# Side-chain requirements of a minibinder against an IS801/IS1294 transposase domain

The surface covered by the binder consisted of an exposed β-strand edge and the largely hydrophobic helices and loops around it. It belongs to a transposase IS801/IS1294 domain-containing protein from Alphaproteobacteria, and the sequence used may represent a single domain of that protein. All structures and changes in binding described here came from computation, not experiment.

Target sequence: MPGQACRDWLAARQDELLPVAYFHVVFTLPAEIAAIAFQNKAVMYTILFKAAAETLRTIAADPKHLGAQIGLIAVLHSWGQTLTYHPHLHCIVPGGGISPDGTRWISCRPGLFLPVRVLSCLFRCRFLEELRVAHNAGHLGFFGDLAHLDTFL

Starting minibinder, 64 residues: MKERKAILRLAGEEIEVTAVEDDDEVYVQAGELMLAFRKEDGKLAPSKMYDFFKSLKEAEAELI

Here is the predicted structure of the unmutated complex.
Amino acid sequence: MPGQACRDWLAARQDELLPVAYFHVVFTLPAEIAAIAFQNKAVMYTILFKAAAETLRTIAADPKHLGAQIGLIAVLHSWGQTLTYHPHLHCIVPGGGISPDGTRWISCRPGLFLPVRVLSCLFRCRFLEELRVAHNAGHLGFFGDLAHLDTFL
Amino acid sequence: MKERKAILRLAGEEIEVTAVEDDDEVYVQAGELMLAFRKEDGKLAPSKMYDFFKSLKEAEAELI
Repeated sequence: MPGQACRDWLAARQDELLPVAYFHVVFTLPAEIAAIAFQNKAVMYTILFKAAAETLRTIAADPKHLGAQIGLIAVLHSWGQTLTYHPHLHCIVPGGGISPDGTRWISCRPGLFLPVRVLSCLFRCRFLEELRVAHNAGHLGFFGDLAHLDTFL
Repeated sequence: MKERKAILRLAGEEIEVTAVEDDDEVYVQAGELMLAFRKEDGKLAPSKMYDFFKSLKEAEAELI
């Protein structure tokens, strides 16, 4: 389902695509906070997007990995195949980017993008930090059955 | 990070959308697409977006 939506989006934009490979990277809200996200969709989806984008761009910029400034298109899907609330962000990323001085294109190696374990680890760190900042600033509501969770963040 | 209203200008259309203001950026969900704009000039935020896509190059968002 989520992979199909990304493929449909890409097909509709085929004339706009660069002549390079594109990679699909999916970032998912931790299951523990899905209920909080349901009550705070706009803020939580923004945190998901910020954390995902920062993760991808930070790792891609590292000379040990790609050494380039990359872009991404982010597509949000809220529901899983069983109609359970399961927000996840599909990031469509070109297999390359612009050198730090802006003068040349740096391509990924064929079939190899960025290391999944490094992406996952940094994403978790960035996401939890953004969540803590939003909570401390009073930007999250905790209503009804969730009122007790305000003290745990 | 505060929920606001914004005018999204995309593909020759203007629509009112819900947005999230955070620091110097404005985040907009247009359908399923997540976008970030600089608050200063309303243009796509280069740190988050890929401006190689022609349909997004002229996108703008303005808080109201």

In the starting model, binder residues E32 and M34 formed backbone hydrogen bonds with target L76 and A74, respectively. The binder's Y27, M34 and A36 gathered around target F49, while its M1, E3 and V20 lay along the same target helix. Binder F52 and F53 covered a patch that included target L17, L18 and I73. Each step introduced one mutation into the best design so far and was judged against that design.

## 1. M49->Y

Binder M49, a loop residue that only grazed target F49, R57, G71 and L72, was changed to tyrosine. Predicted binding was greatly reduced, and methionine was kept. The variant could not be placed reliably on the target, so its contacts are unknown. A rigid ring may have been unable to fit where the flexible methionine did.

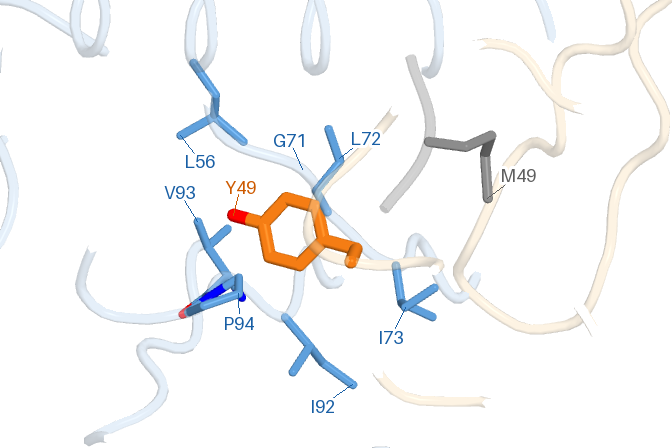
M49->Y laid onto the earlier design's pose, with the old side chain in gray, the new one in orange and target residues, including G71, L72 and I73, in blue. Throughout, dashed lines are the polar contacts of just the one model drawn; only those that persist from model to model count as bonds in the text.

## 2. F52->V

Valine replaced binder F52, whose ring rested on target L18, I98 and W105. The variant was about level by the score and was not adopted. Valine reached only L18, but binder Y50 gained contact with target I73, and binder F53 with target E16. These adjustments in the loop may have offset the loss of the ring.

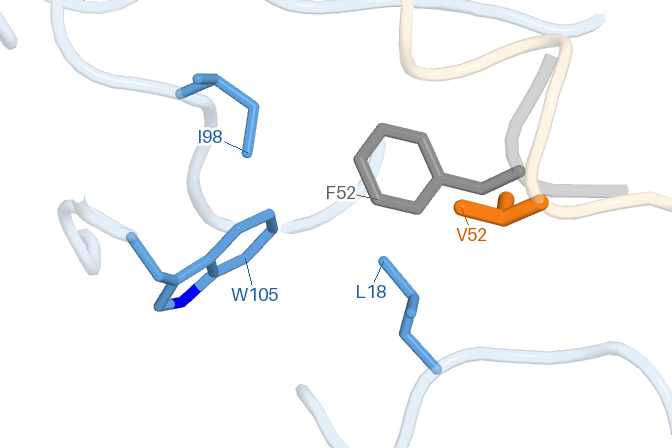
F52->V beside target L18, I98 and W105.

## 3. D51->Y

In the same binder loop, D51 had no lasting contact with the target and was mutated to tyrosine. Predicted binding improved, making this the best design so far. The new ring lay against target I98. That contact may have helped, although the gain could equally have come from removing an aspartate that suited the loop poorly.

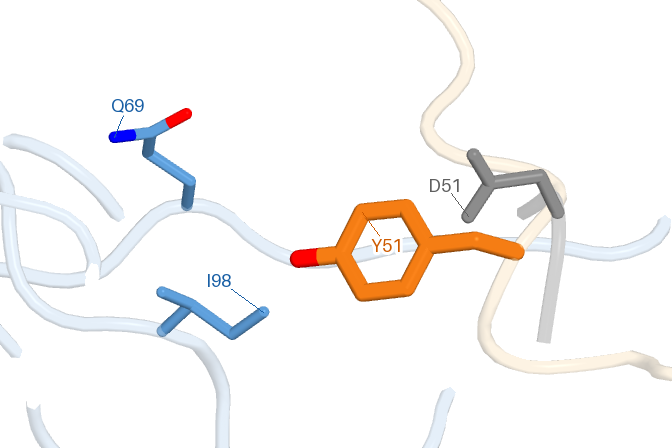
D51->Y with target Q69 and I98.

## 4. M1->N

Binder M1 lay against target V43, T46, I47 and K50 and hydrogen-bonded through its backbone to target H139. With asparagine in its place, the design was inferior by the score and was set aside. Asparagine kept the hydrogen bond and touched H139 but lost the helix contacts, probably because a short polar amide cannot cover a nonpolar surface as methionine does. Elsewhere, binder F52 left target L18, binder L33 and M49 met target W9, and binder E13 approached the like-charged target D8.

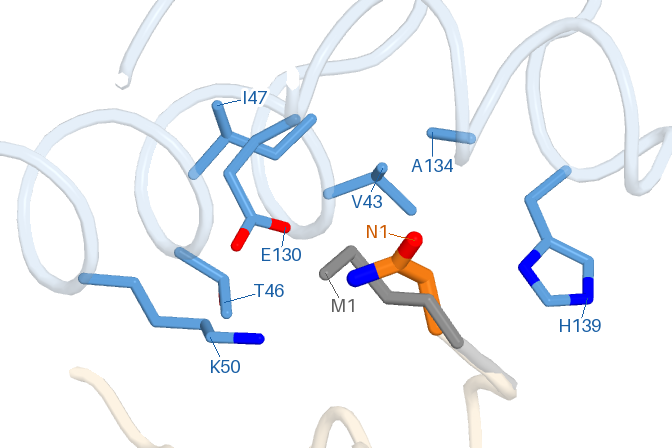
M1->N near target V43, T46, I47 and H139.

## 5. D41->A

Alanine was substituted for D41, a binder loop residue without steady target contacts. The result was superior by the score, and the mutation was carried forward alongside D51->Y. Alanine did not engage the target either. The backbone of binder K54 gained a hydrogen bond to target E16, while that of binder S47 lost one to target R57. This exchange does not readily explain the gain, which may have been indirect.

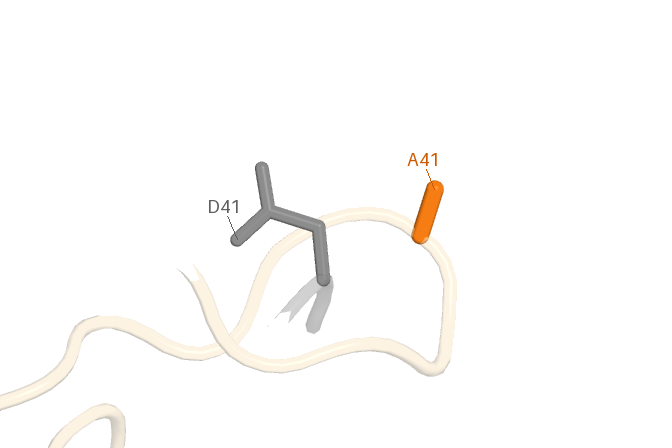
D41->A, with the old binder laid onto the new pose and no target residue near enough to draw.

## 6. L35->E

Binder L35, in the fourth strand, made only slight contact with target F49 and was changed to glutamate. A large reduction in predicted binding followed, and leucine stayed. Glutamate brushed F49 much as before, while binder K54 lost its bond to target E16 and binder A11 met target W9. A charge between binder M34 and A36 may have disturbed the packing of the strand that presents them.

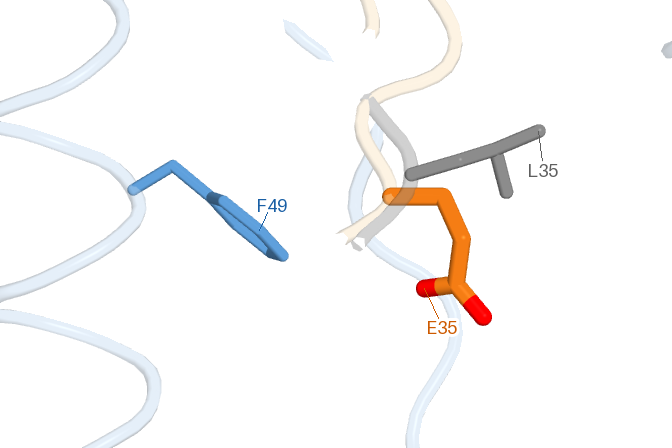
L35->E next to target F49.

## 7. E13->L

E13, in the binder's second strand, had no consistent partner on the target. Replacing it with leucine left predicted binding essentially unchanged, and the mutation was dropped. Leucine reached target A5, but binder Y51 parted from target I98. The small added contact apparently offered little.

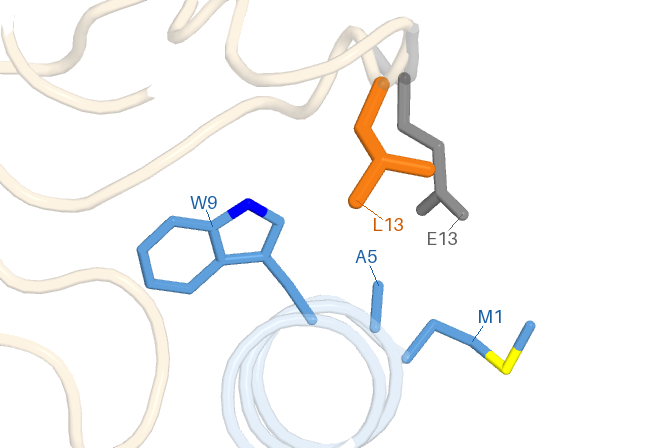
E13->L with target M1, A5 and W9.

## 8. G31->K

Lysine was introduced at binder G31, a loop residue that skimmed target P2. The variant was far inferior by the score and was discarded. No dependable model of its complex emerged. Glycine permits backbone angles and close approaches that other residues disfavor, and either could matter immediately before binder E32, which paired with the target strand.

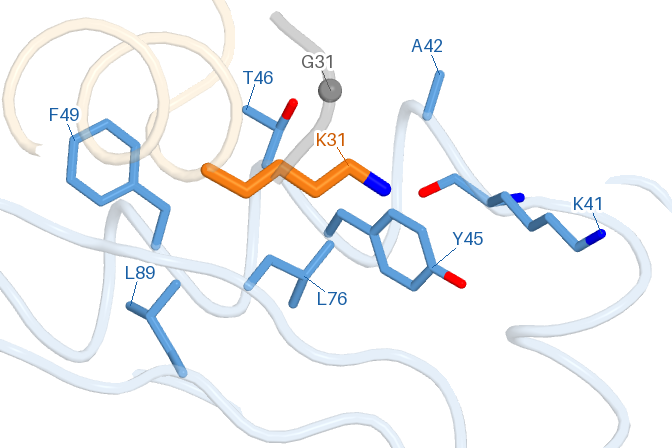
G31->K laid onto the earlier design's pose, with target residues including Y45, F49 and L76.

## 9. E3->Y

Binder E3, which touched target A42 from the first strand, became tyrosine. Predicted binding was reduced, so glutamate was retained. Tyrosine contacted both A42 and V43 of the target, and binder M49 gained a backbone hydrogen bond with target L72. These added contacts leave the decline unexplained.

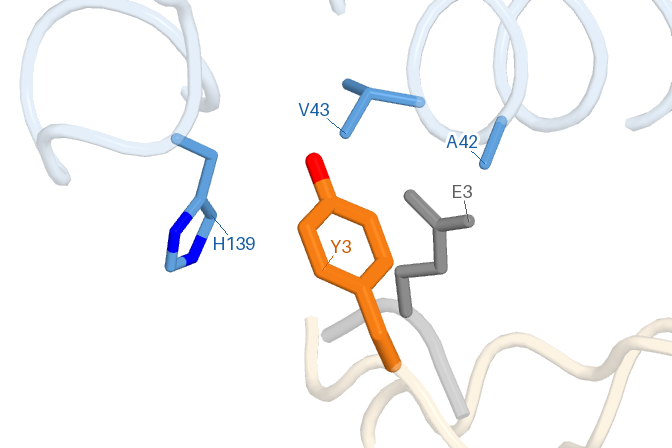
E3->Y beside target A42, V43 and H139.

## 10. Y51->S

Binder Y51, by now resting on target I98 and hydrogen-bonded to the backbone of target Q69, was changed to serine. The two designs were comparable by the score, and tyrosine remained. Serine held neither contact, and binder F53 lost touch with target L17. The tyrosine's interactions therefore seemed dispensable in this background.

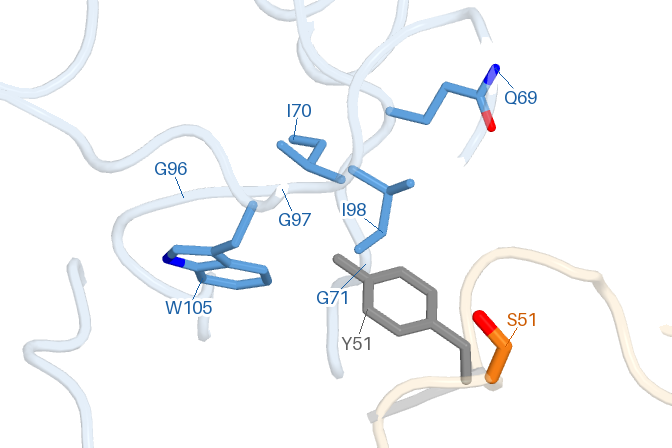
Y51->S near target Q69, I98 and W105.

## 11. Y51->E

The same binder tyrosine, with its contacts to target Q69 and I98, was next replaced by glutamate. Predicted binding hardly moved, and Y51 was again kept. Glutamate found no steady partner, and binder F53 again left target L17. Since an acidic residue was tolerated, the gain in step 3 may have reflected the loss of aspartate in particular more than the loss of negative charge.

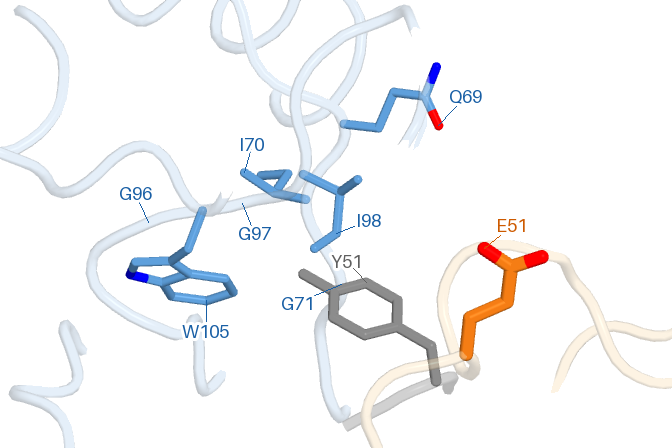
Y51->E near target Q69, I98 and W105.

## 12. A11->K

Binder A11, in a loop at the fringe of target W9 and R13, was mutated to lysine. The variant was roughly equal by the score and was not taken forward. Lysine only brushed target E16, while contacts were lost between binder Y51 and target I98 and between binder F53 and target L17. The new charge formed no salt bridge and probably stayed mostly in solvent.

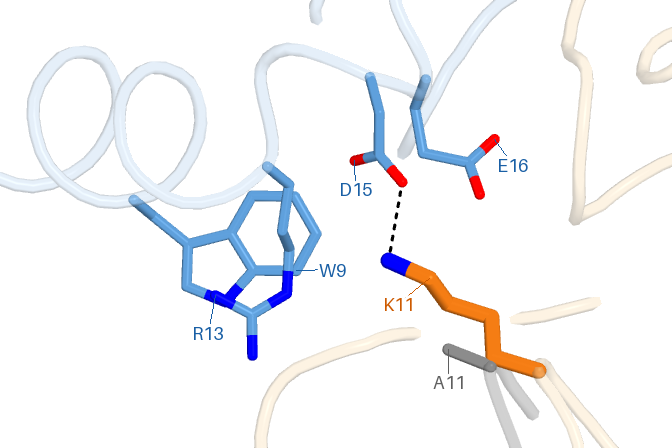
A11->K with target W9, R13, D15 and E16.

## 13. Y50->E

Glutamate took the place of binder Y50, a loop residue in light contact with target F49 and L72. This reduced predicted binding, and the mutation was rejected. Glutamate made no stable contact, and binder L56 came away from target I73, although binder S55 met target W9. The ring may have helped to position the loop and the helix that follows it.

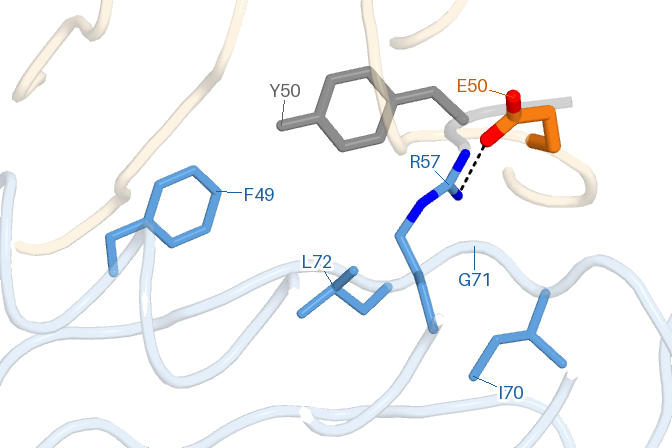
Y50->E near target F49, R57 and L72.

## 14. L10->Y

Binder L10, which leaned on target W9 from the first strand, was changed to tyrosine. No clear difference in predicted binding resulted, so leucine was kept. Tyrosine hydrogen-bonded to target R13 instead, apparently trading a hydrophobic contact for a polar one of similar worth.

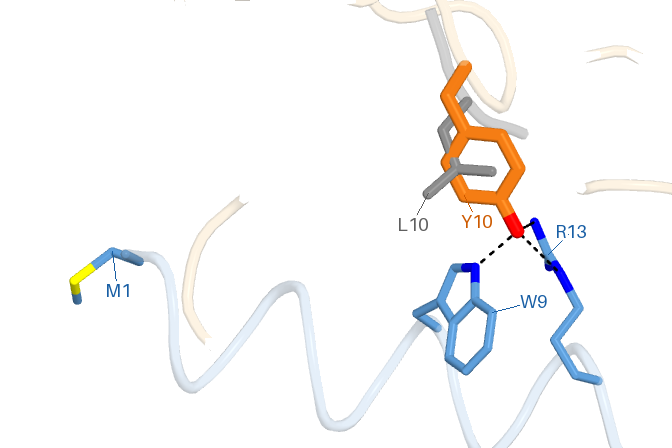
L10->Y with target M1, W9 and R13.

## 15. L56->Y

In the binder's helix, L56 sat against target W9 and I73. Its tyrosine variant was on a par by the score and was not adopted. The ring preserved both contacts, suggesting room for a larger side chain. Binder M49 and Y50 gained interactions with target L72 and I73, respectively, while binder L10 and F53 lost theirs with target W9 and L17.

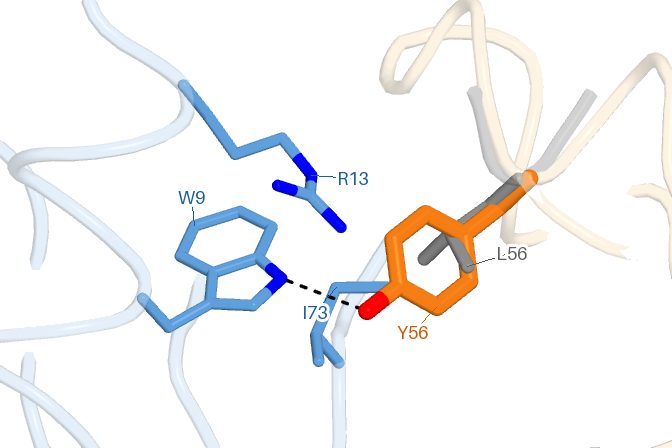
L56->Y beside target W9, R13 and I73.

## 16. A30->T

A30, in the binder's third strand, had no persistent target contact and was mutated to threonine. Predicted binding was sharply reduced, and alanine stayed. The complex was too uncertain for contacts to be assigned. Threonine places a branch and a hydroxyl group close to the backbone, either of which might have upset local packing.

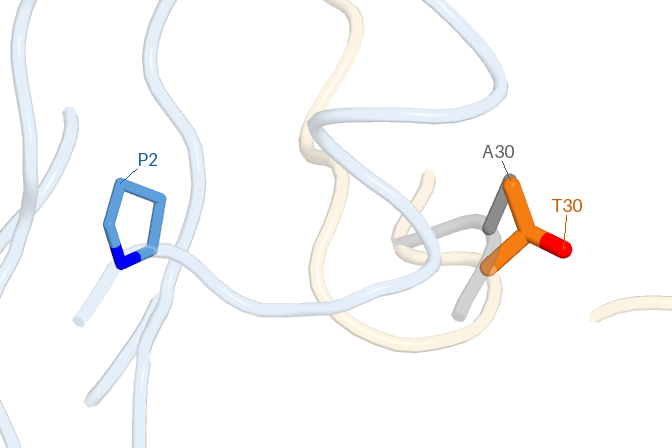
A30->T near target P2.

## 17. V20->P

Proline replaced binder V20, which contacted target A42 and T46 from the second strand. By the score this design was greatly inferior, and it was abandoned. It yielded no trustworthy binding arrangement. Proline lacks an amide hydrogen and restricts the backbone, so it probably distorted the sheet that faced the target helix.

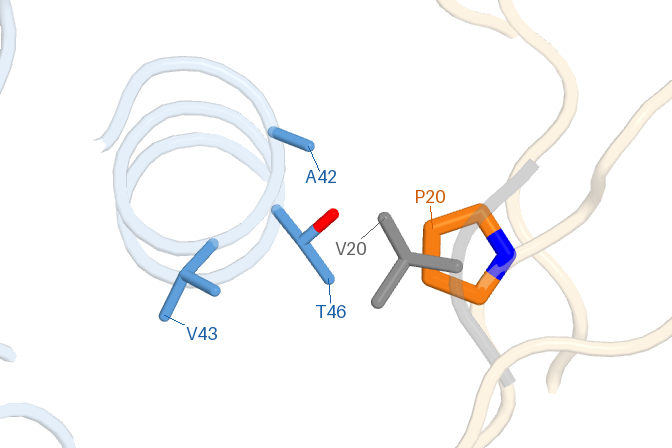
V20->P with target A42, V43 and T46.

## 18. A30->F

Binder A30, still without a steady target partner, was changed to phenylalanine. Predicted binding was about unchanged, and the mutation was not kept. The ring reached target P2, A5 and C6, binder M49 formed a backbone hydrogen bond with target L72, and binder S55 touched target W9, all without evident benefit. Tolerance of so large a residue suggests that threonine's branching or polarity, more than its size, mattered in step 16.

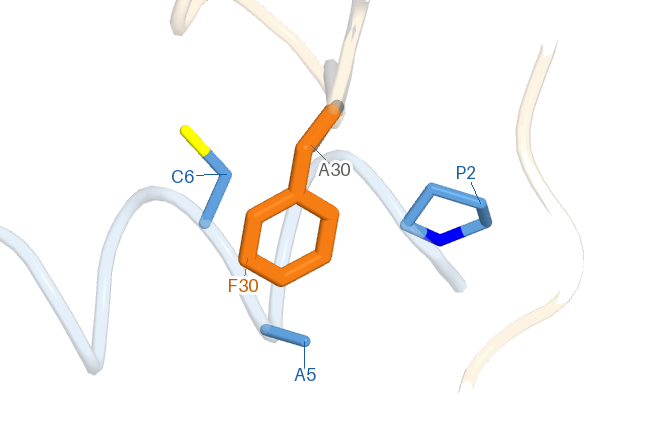
A30->F beside target P2, A5 and C6.

## The resulting design and the target's preferences

The best design overall carried D51->Y and D41->A. It was far superior to the starting design by the score, and its interface was modelled with confidence.

Final sequence: MKERKAILRLAGEEIEVTAVEDDDEVYVQAGELMLAFRKEAGKLAPSKMYYFFKSLKEAEAELI

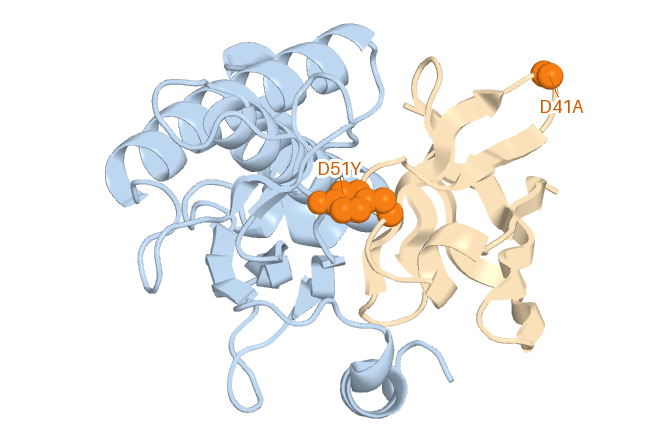
The final complex, with the target in pale blue, the binder in pale orange and the mutated binder side chains A41 and Y51 as orange spheres.

The predictions favored a binder that paired with the target's strand edge and covered the nonpolar surfaces beside it. Binder E32 and M34 supplied the backbone pairing, and the aromatic or aliphatic side chains of binder Y27, M34, A36 and M49 surrounded target F49. Hydrophobic binder residues also covered the flanks: M1 and V20 around target T46, L10, L33 and L56 on target W9, and F52 and F53 on target L18 and L17. Salt bridges joined binder D22 to target K50 and binder E32 to target R7, while binder K54 and S55 hydrogen-bonded to target E16. Many of these positions were never mutated, so their importance rests on the model alone.

Among the binder positions tested, the predictions favored keeping methionine at 1 and 49, glutamate at 3, valine at 20, glycine at 31, leucine at 35 and tyrosine at 50. They also favored replacing the aspartates at 41 and 51, with alanine at the former and with tyrosine, serine or glutamate serving similarly at the latter. Positions 10, 11, 13, 52 and 56 accepted the substitutions tried without gain. The changes most clearly to avoid were proline in the strand at 20, threonine at 30, lysine at 31, glutamate at 35 and tyrosine at 49. Most of these replaced residues that scarcely touched the target, suggesting that predicted binding depended on preserving the binder's shape as well as its direct contacts.